The site on this XRE family transcriptional regulator from Corynebacterium posed a problem of mixed chemistry. A largely apolar helical face lay beside an exposed phenylalanine and a strand offering hydrogen-bonding groups, so a minibinder had to cover hydrophobic surface while accommodating a polar rim. All structures here were modelled, and every effect on binding was a computed judgement of the predicted interface, not a measurement.

Target sequence: MTVNEKRGGDSVSYAVKVKREQMNELRRLTRKNETEMAKTIGVSRGTYRRAMEGENVSAAFIAGASLGFQVPFDSLFYTVETATKQAA

Starting binder: MTLDEWLKKFEKDPEKRRKLVRYIDSAIRNAKGLGSGAPLSEKFLIDIMAVMFEKVYGKKKGKIILKDFKKFLKSLQ

Here is the predicted structure of the unmutated complex.
């Protein structure tokens, strides 16, 4: 029996983006400026700004935000599918 | 084995463990299609956890925990 072991068979191109409204609310509640938000996340200010403008975010951005603000993934991020799922 | 039971191997403080479990569980659920939007790929989930474990436990211990986390994920499938 040959099982399709390749995770590439379920290769979904994904992008993760910031929930802009939620991130802005978090900034207001924590009373941080843009530079302080970026520092808390562990990214450059430019990287933070591009994320707030809709650019895809990295694993480092996600982990840094989740740890720095102590919030679950769904609080600040959402995932968009950019390719067709392939079921094996 | 639950995520809490697994994480007890590396994090003995119940309050810190509970917080980490909430984040990690949310990410695992998202990868299973139970979150908002499209599911996270398993690869991206692992990438996120790699950074998280490194930040919390340092490079050396973080890598050890990540390796064990990959085994844990396989046990859920």
């Amino acid at each position: 029996m040959t099982v399709n072991e390749k995770r590439g068979g379920d290769s979904v191109s994904y992008a993760v983006k910031v929930k802009r409204e939620q991130m802005n609310e978090l900034r207001r509640l924590t009373r941080k400026n843009e530079t302080e938000m970026a520092k808390t996340i562990g990214v450059s200010r430019g990287t933070y700004r591009r994320a707030m403008e809709g650019e895809n975010v990295s694993a480092a951005f996600i982990a840094g935000a989740s740890l720095g603000f102590q919030v679950p993934f769904d609080s600040l991020f959402y995932t968009v599918e950019t390719a067709t799922k392939q079921a094996a | 084995m639950t995520l809490d039971e697994w994480l007890k191997k590396f994090e003995k403080d119940p309050e810190k463990r509970r917080k980490l479990v909430r984040y990690i569980d949310s990410a695992i659920r998202n990868a299973k299609g139970l979150g908002s939007g499209a599911p996270l790929s398993e690869k991206f989930l692992i990438d996120i956890m790699a950074v998280m474990f490194e930040k919390v436990y340092g490079k050396k211990k973080g890598k050890i925990i990540l390796k064990d986390f990959k085994k844990f994920l396989k046990s859920l499938q």

In the starting model, binder helix 3 lay across the target face running from Ala59 to Leu67. Helix 2 met target Ser66, Pro72 and Phe73, and the loop between these helices reached the strand around target Thr79. Each mutant was made from, and compared with, the reference, meaning the best design up to that point.

## Mutant 1: Lys55Tyr

Binder Lys55, in helix 3, packed against target Leu67. With tyrosine there, the design was a poorer predicted binder and was set aside. The ring kept Leu67 and reached target Gly64, but binder Ala38 lost its backbone hydrogen bond to target Thr79 and its contact with Glu81. The rigid ring may have shifted the binder at the loop's expense.

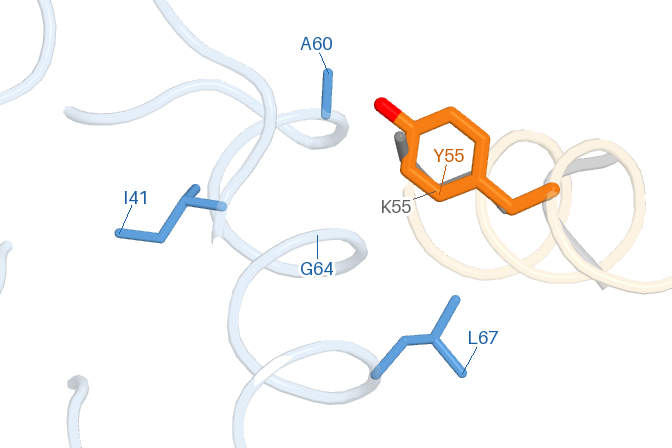
Lys55Tyr near target Ala60, Gly64 and Leu67, with the old side chain in gray, the new one in orange and target residues in blue. Dashes in these pictures mark polar contacts in a single prediction; only those that persist from model to model count as bonds in the text.

## Mutant 2: Phe44Met

Phe44, in binder helix 3, covered target Val16, Ser58, Ala59 and Ile62. Methionine gave a comparable predicted binder, and the reference stood. It touched target Met1, Val16 and Ala59, while binder Ile48 lost contact with Ala63. A flexible apolar chain apparently served about as well as the ring.

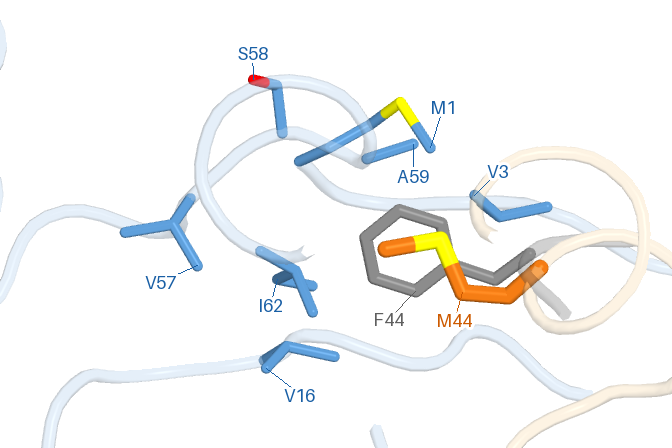
Phe44Met among target Met1, Val16, Ser58, Ala59 and Ile62.

## Mutant 3: Pro39Gln

Pro39, in the binder loop, only grazed target Thr79. The glutamine mutant was a poorer predicted binder and was dropped. Gln39 hydrogen-bonded to target Tyr14 and, through the backbone, to Thr79, and binder Ser26 gained a bond to Asp74. However, binder Ala38 lost its Thr79 backbone bond and its packing on Val80 and Glu81. Proline's rigidity may have been worth more than the new bonds.

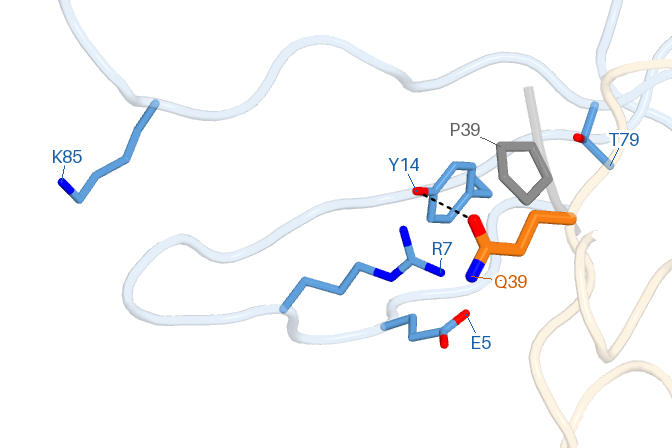
Pro39Gln beside target Tyr14 and Thr79.

## Mutant 4: Asn30Gln

Asn30, in binder helix 2, rested on target Phe73. Lengthening it produced a better predicted binder, which became the reference. Gln30 retained Phe73 and also packed against and hydrogen-bonded to target Thr79. The extra methylene probably let the amide reach the strand without leaving the ring.

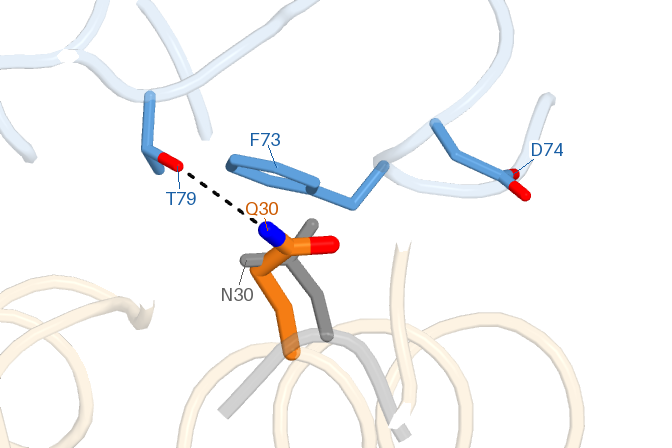
Asn30Gln with target Phe73, Asp74 and Thr79.

## Mutant 5: Ser36Asp + Ile48Thr

Binder Ser36, in the loop, brushed target Thr79, while Ile48, in helix 3, packed on Ala59, Ile62 and Ala63. Together the mutations made a far poorer predicted binder, and neither was kept. Asp36 had no persistent contact, and Thr48 held only Ile62. Lost hydrophobic coverage was a plausible cause, although this pair could not separate the effects.

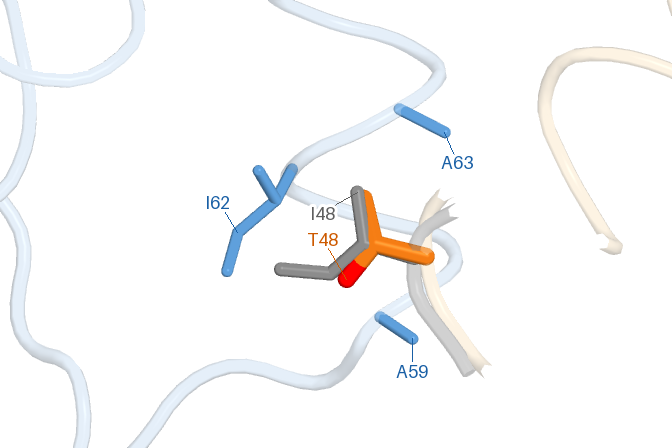
Ile48Thr facing target Ala59, Ile62 and Ala63.

## Mutant 6: Ala31Met + Ser36Asp + Ile48Thr

The same pair was joined by a mutation at Ala31, a helix 2 residue with no lasting target contact. This too was a much poorer predicted binder and was discarded. Met31 stayed off the target, Asp36 skimmed Thr79, and Thr48 touched Ile62 and Ala63. Binder Tyr23 gained target Ile62, but Phe44 lost Ala59, again suggesting thinner coverage under helix 3.

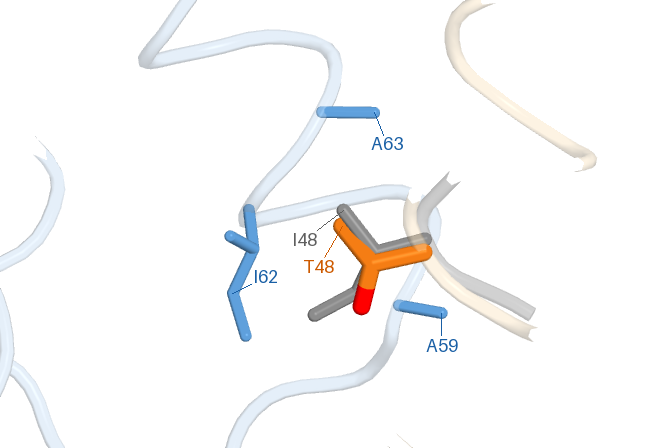
Ile48Thr in the triple mutant, with target Ala59, Ile62 and Ala63.

## Mutant 7: Ile48Thr + Phe72Tyr

Binder Ile48, over target Ala59, Ile62 and Ala63, was mutated along with binder Phe72, which lay off the interface in helix 4. The reference remained, as the mutant was a far poorer predicted binder. Tyr72 made no stable target contact, and Thr48 reached only Ile62. Suspicion fell on the recurring threonine.

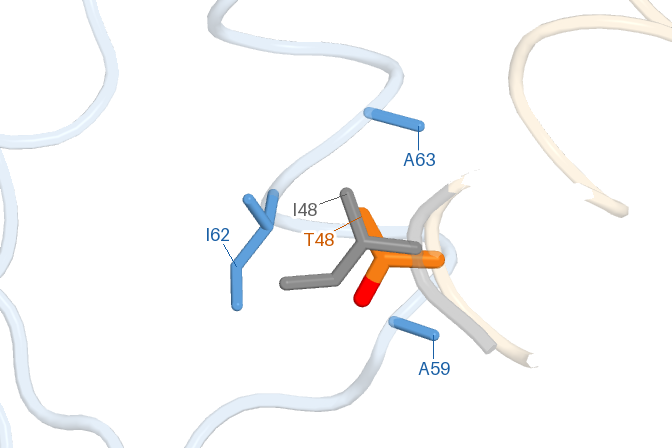
Ile48Thr in the Phe72Tyr background, against target Ala59, Ile62 and Ala63.

## Mutant 8: Ile48Thr

Here binder Ile48, with its contacts to target Ala59, Ile62 and Ala63, was mutated alone. The result was a much poorer predicted binder, and isoleucine stayed. Thr48 kept Ile62 and Ala63 but not Ala59, while binder Tyr23 gained Ile62 and Leu40 gained Phe73. Threonine thus sufficed for a large loss in this background, probably because a smaller, hydroxyl-bearing side chain covered the apolar patch less well.

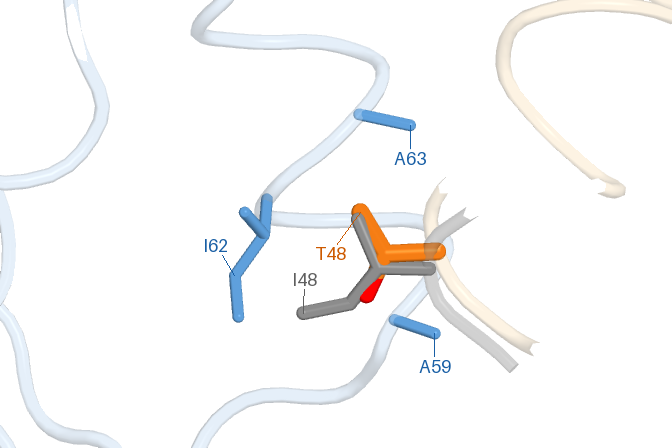
Ile48Thr alone, over target Ala59, Ile62 and Ala63.

## Mutant 9: Asp13Asn

Asp13 occupied a binder loop with no sustained target contact. Removing its charge left an essentially equivalent predicted binder, so the reference was unchanged. Asn13 also stayed clear of the target, consistent with the neutral outcome, although binder Leu40 picked up target Phe73.

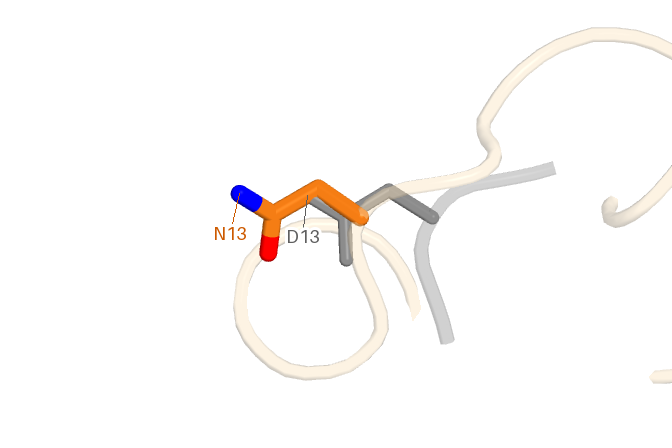
Asp13Asn, with no target residue near enough to be drawn.

## Mutant 10: Ala27Leu + Ile48Thr

Ala27, in binder helix 2, scarcely reached target Phe73, and Ile48 lay on Ala59, Ile62 and Ala63. The double mutant was a better predicted binder, and both mutations entered the reference. Leu27 packed on Phe73, while Thr48 touched Ile62 and Ala63 as in mutant 8. Since these mutants differed only at position 27, leucine accounted for the recovery, probably by filling space beside the aromatic ring. Whether it would have done better still with Ile48 was not tested.

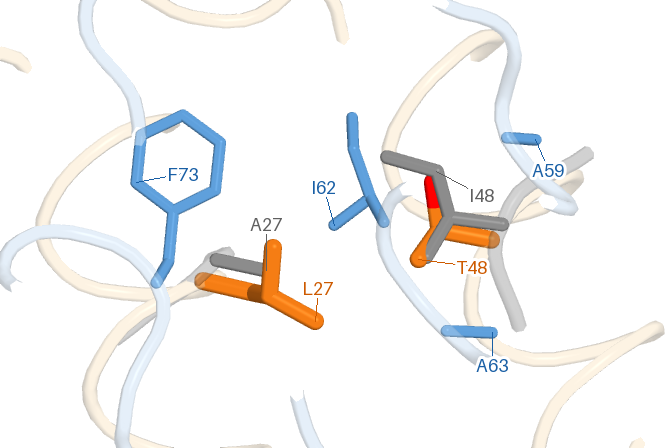
Ala27Leu and Ile48Thr with target Ala59, Ile62, Ala63 and Phe73.

## Mutant 11: Tyr23Trp + Leu27Trp

In the new reference, binder Tyr23 packed from helix 2 against target Leu67, Gln70 and Val71, and Leu27 against Phe73. Tryptophan at both positions yielded a far poorer predicted binder, which was rejected. The binder could not be placed reliably, so no contacts were assigned. Two bulky indoles one turn apart may have overcrowded the interface.

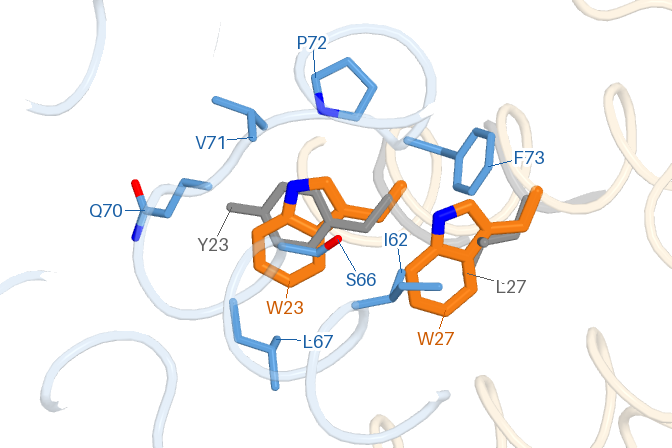
Tyr23Trp and Leu27Trp near target Leu67, Gln70, Val71 and Phe73.

## Mutant 12: Pro39Ala + Phe44Tyr

Binder Pro39 lightly touched target Tyr14 and Thr79, and Phe44 packed on Val16, Ser58, Ala59 and Ile62. A poorer predicted binder resulted, leaving the reference in place. Ala39 kept the same faint contacts. Tyr44 exchanged Ser58 for target Val3 and hydrogen-bonded to the Val57 backbone, while binder Ser26 lost its bond to the Asp74 backbone. Either a looser loop or repositioning around the new hydroxyl could have been responsible.

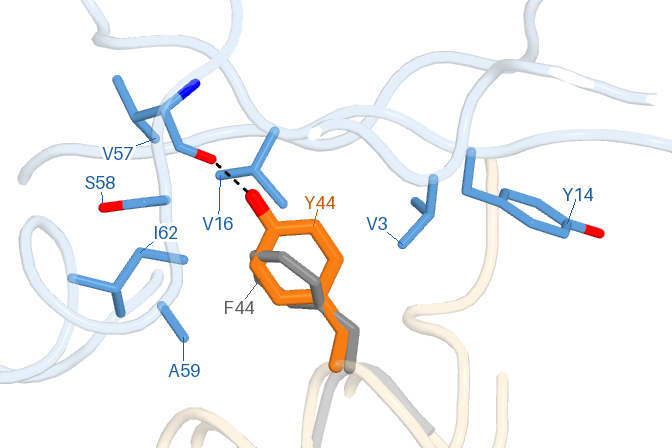
Phe44Tyr among target Val3, Val16, Val57, Ala59 and Ile62.

## Mutant 13: Leu20Ser + Leu27Arg + Gln30Asn

All these mutations fell in binder helix 2, where Leu20 grazed target Leu67, Leu27 packed on Phe73, and Gln30 met Phe73 and hydrogen-bonded to Thr79. The mutant was a much poorer predicted binder and was not retained. Its placement was too uncertain to define contacts. A charge beside Phe73, a shorter amide and the loss of apolar bulk at position 20 could each have contributed.

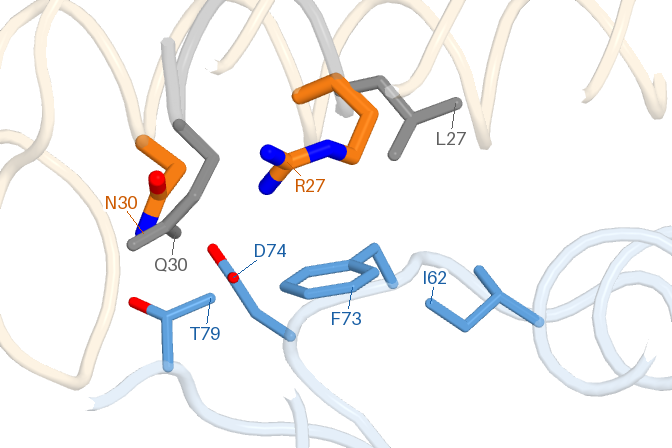
Leu27Arg and Gln30Asn near target Phe73, Asp74 and Thr79.

## Mutant 14: Leu20Glu + Pro39Ser

Both binder residues were marginal to the interface, Leu20 brushing target Leu67 and Pro39 brushing Tyr14 and Thr79. Their replacement gave a far poorer predicted binder, and the reference held. Glu20 had no regular contact, and Ser39 remained peripheral. Binder Tyr23 traded Val71 for Ser66, Ser26 lost its bond to the Asp74 backbone, and Gln30 stopped packing on Thr79. These indirect changes suggested that one or both original residues supported the binder's own shape.

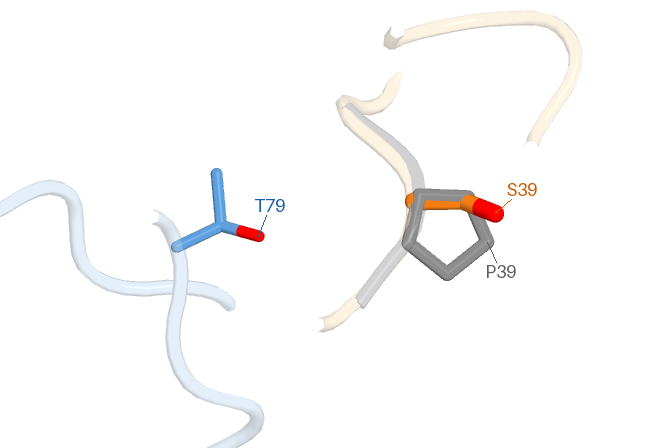
Pro39Ser next to target Thr79.

## Mutant 15: Lys61Arg

Lys61, in binder helix 4, had no persistent contact with the target. The arginine mutant was neither a better nor a poorer predicted binder to any clear degree, and was not adopted. Arg61 likewise stayed away, so this charge-preserving exchange presumably had little to act on.

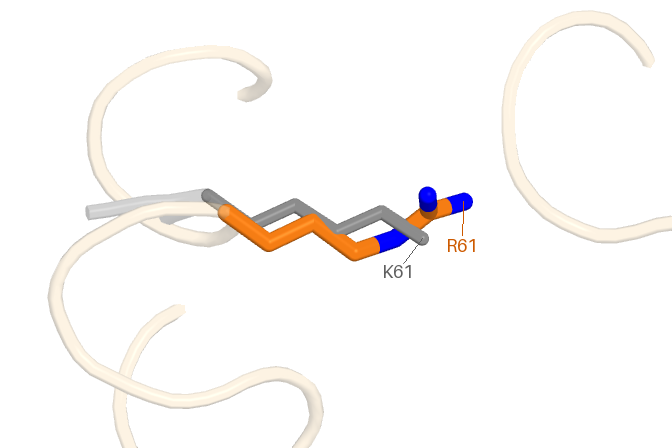
Lys61Arg, too far from the target for any of its residues to appear.

## Mutant 16: Asp13Asn + Ser36Asp + Phe44Met

Binder Asp13 lay off the interface, Ser36 skimmed target Thr79, and Phe44 covered Val16, Ser58, Ala59 and Ile62. The combination was a better predicted binder and became the reference. Asn13 remained distant, Asp36 still only skimmed Thr79, and Met44 packed on Ala59 and Ile62. Binder Leu40 gained Phe73, whereas Gln30 lost packing on Thr79 and Ala38 on Glu81. The contacts did not explain the gain, and no single mutation could be credited. Asp13Asn and Phe44Met had each been neutral in earlier backgrounds, and Ser36Asp was never tested alone.

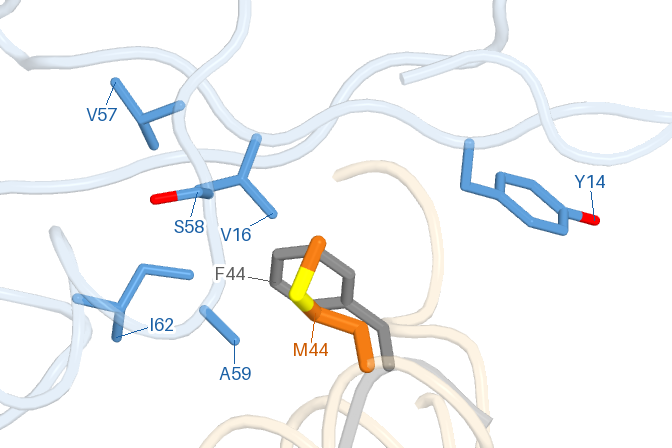
Phe44Met with target Val16, Ser58, Ala59 and Ile62.

## Mutant 17: Leu27Val + Val56Ile

Binder Leu27 packed on target Phe73, and Val56, in helix 3, on Leu67. Though chemically conservative, the pair made a far poorer predicted binder and was not kept. Both new residues retained those partners, and binder Gln30 and Ala38 regained packing on Thr79 and Glu81, respectively. However, binder Lys19 lost its hydrogen bond to target Gln70, and Ser26 its bonds to Asp74. A shorter, β-branched Val27 or a bulkier Ile56 may have unseated helix 2.

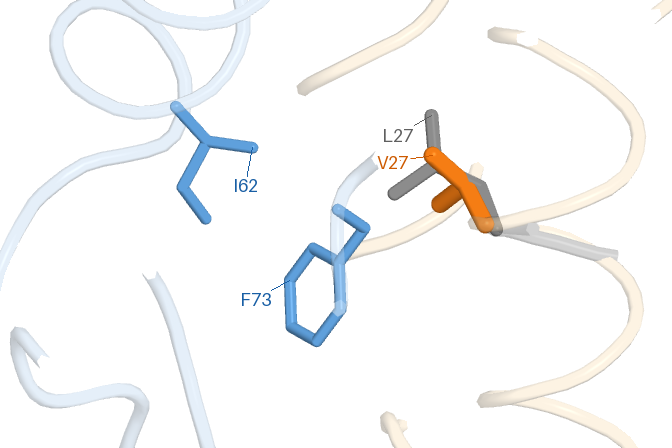
Leu27Val beside target Ile62 and Phe73.

## The final design

Mutant 16 was the best design overall, a far better predicted binder than the start, with a confidently modelled interface. It carried Asp13Asn + Ala27Leu + Asn30Gln + Ser36Asp + Phe44Met + Ile48Thr.

Final binder: MTLDEWLKKFEKNPEKRRKLVRYIDSLIRQAKGLGDGAPLSEKMLIDTMAVMFEKVYGKKKGKIILKDFKKFLKSLQ

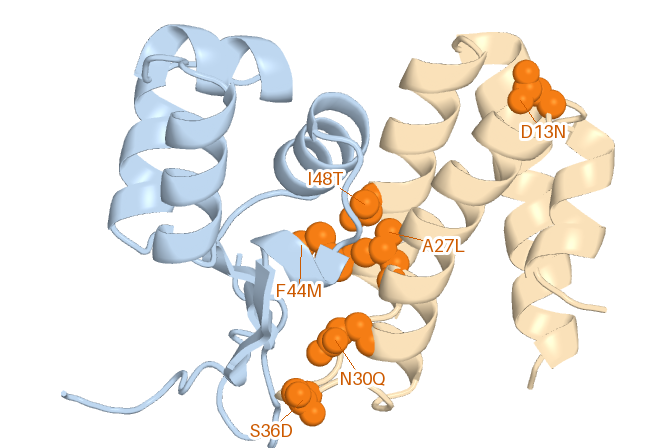
The final complex, with the target in pale blue, the binder in pale orange and side chains that differ from the start as orange spheres.

## What the predictions favored

The clearest gains came around target Phe73 and Thr79. The predictions favored leucine at binder position 27 to pack on Phe73, which Leu40 also touched, and glutamine at 30 to span from that ring to a hydrogen bond with Thr79. At the polar rim, the final model paired binder Ser26 with target Asp74, Lys19 with Gln70, and Ala38, through a backbone bond, with Thr79.

The target face from Ala59 to Leu67 favored mostly apolar cover, supplied by phenylalanine or methionine at binder position 44 together with Val51, Met52, Val56 and the side chains of Tyr23 and Lys55. Thr48 was tolerated alongside Leu27 but was costly with Ala27, so its survival was no evidence of a preference for threonine.

The predictions argued against tyrosine at binder position 55 and against replacing Pro39. Polar residues at 20, tryptophans at 23 and 27, arginine or valine at 27, tyrosine at 44 and isoleucine at 56 also appeared in poorer predicted binders, though only in combinations that left individual blame uncertain. New hydrogen bonds were no guarantee of improvement when existing ones were lost elsewhere.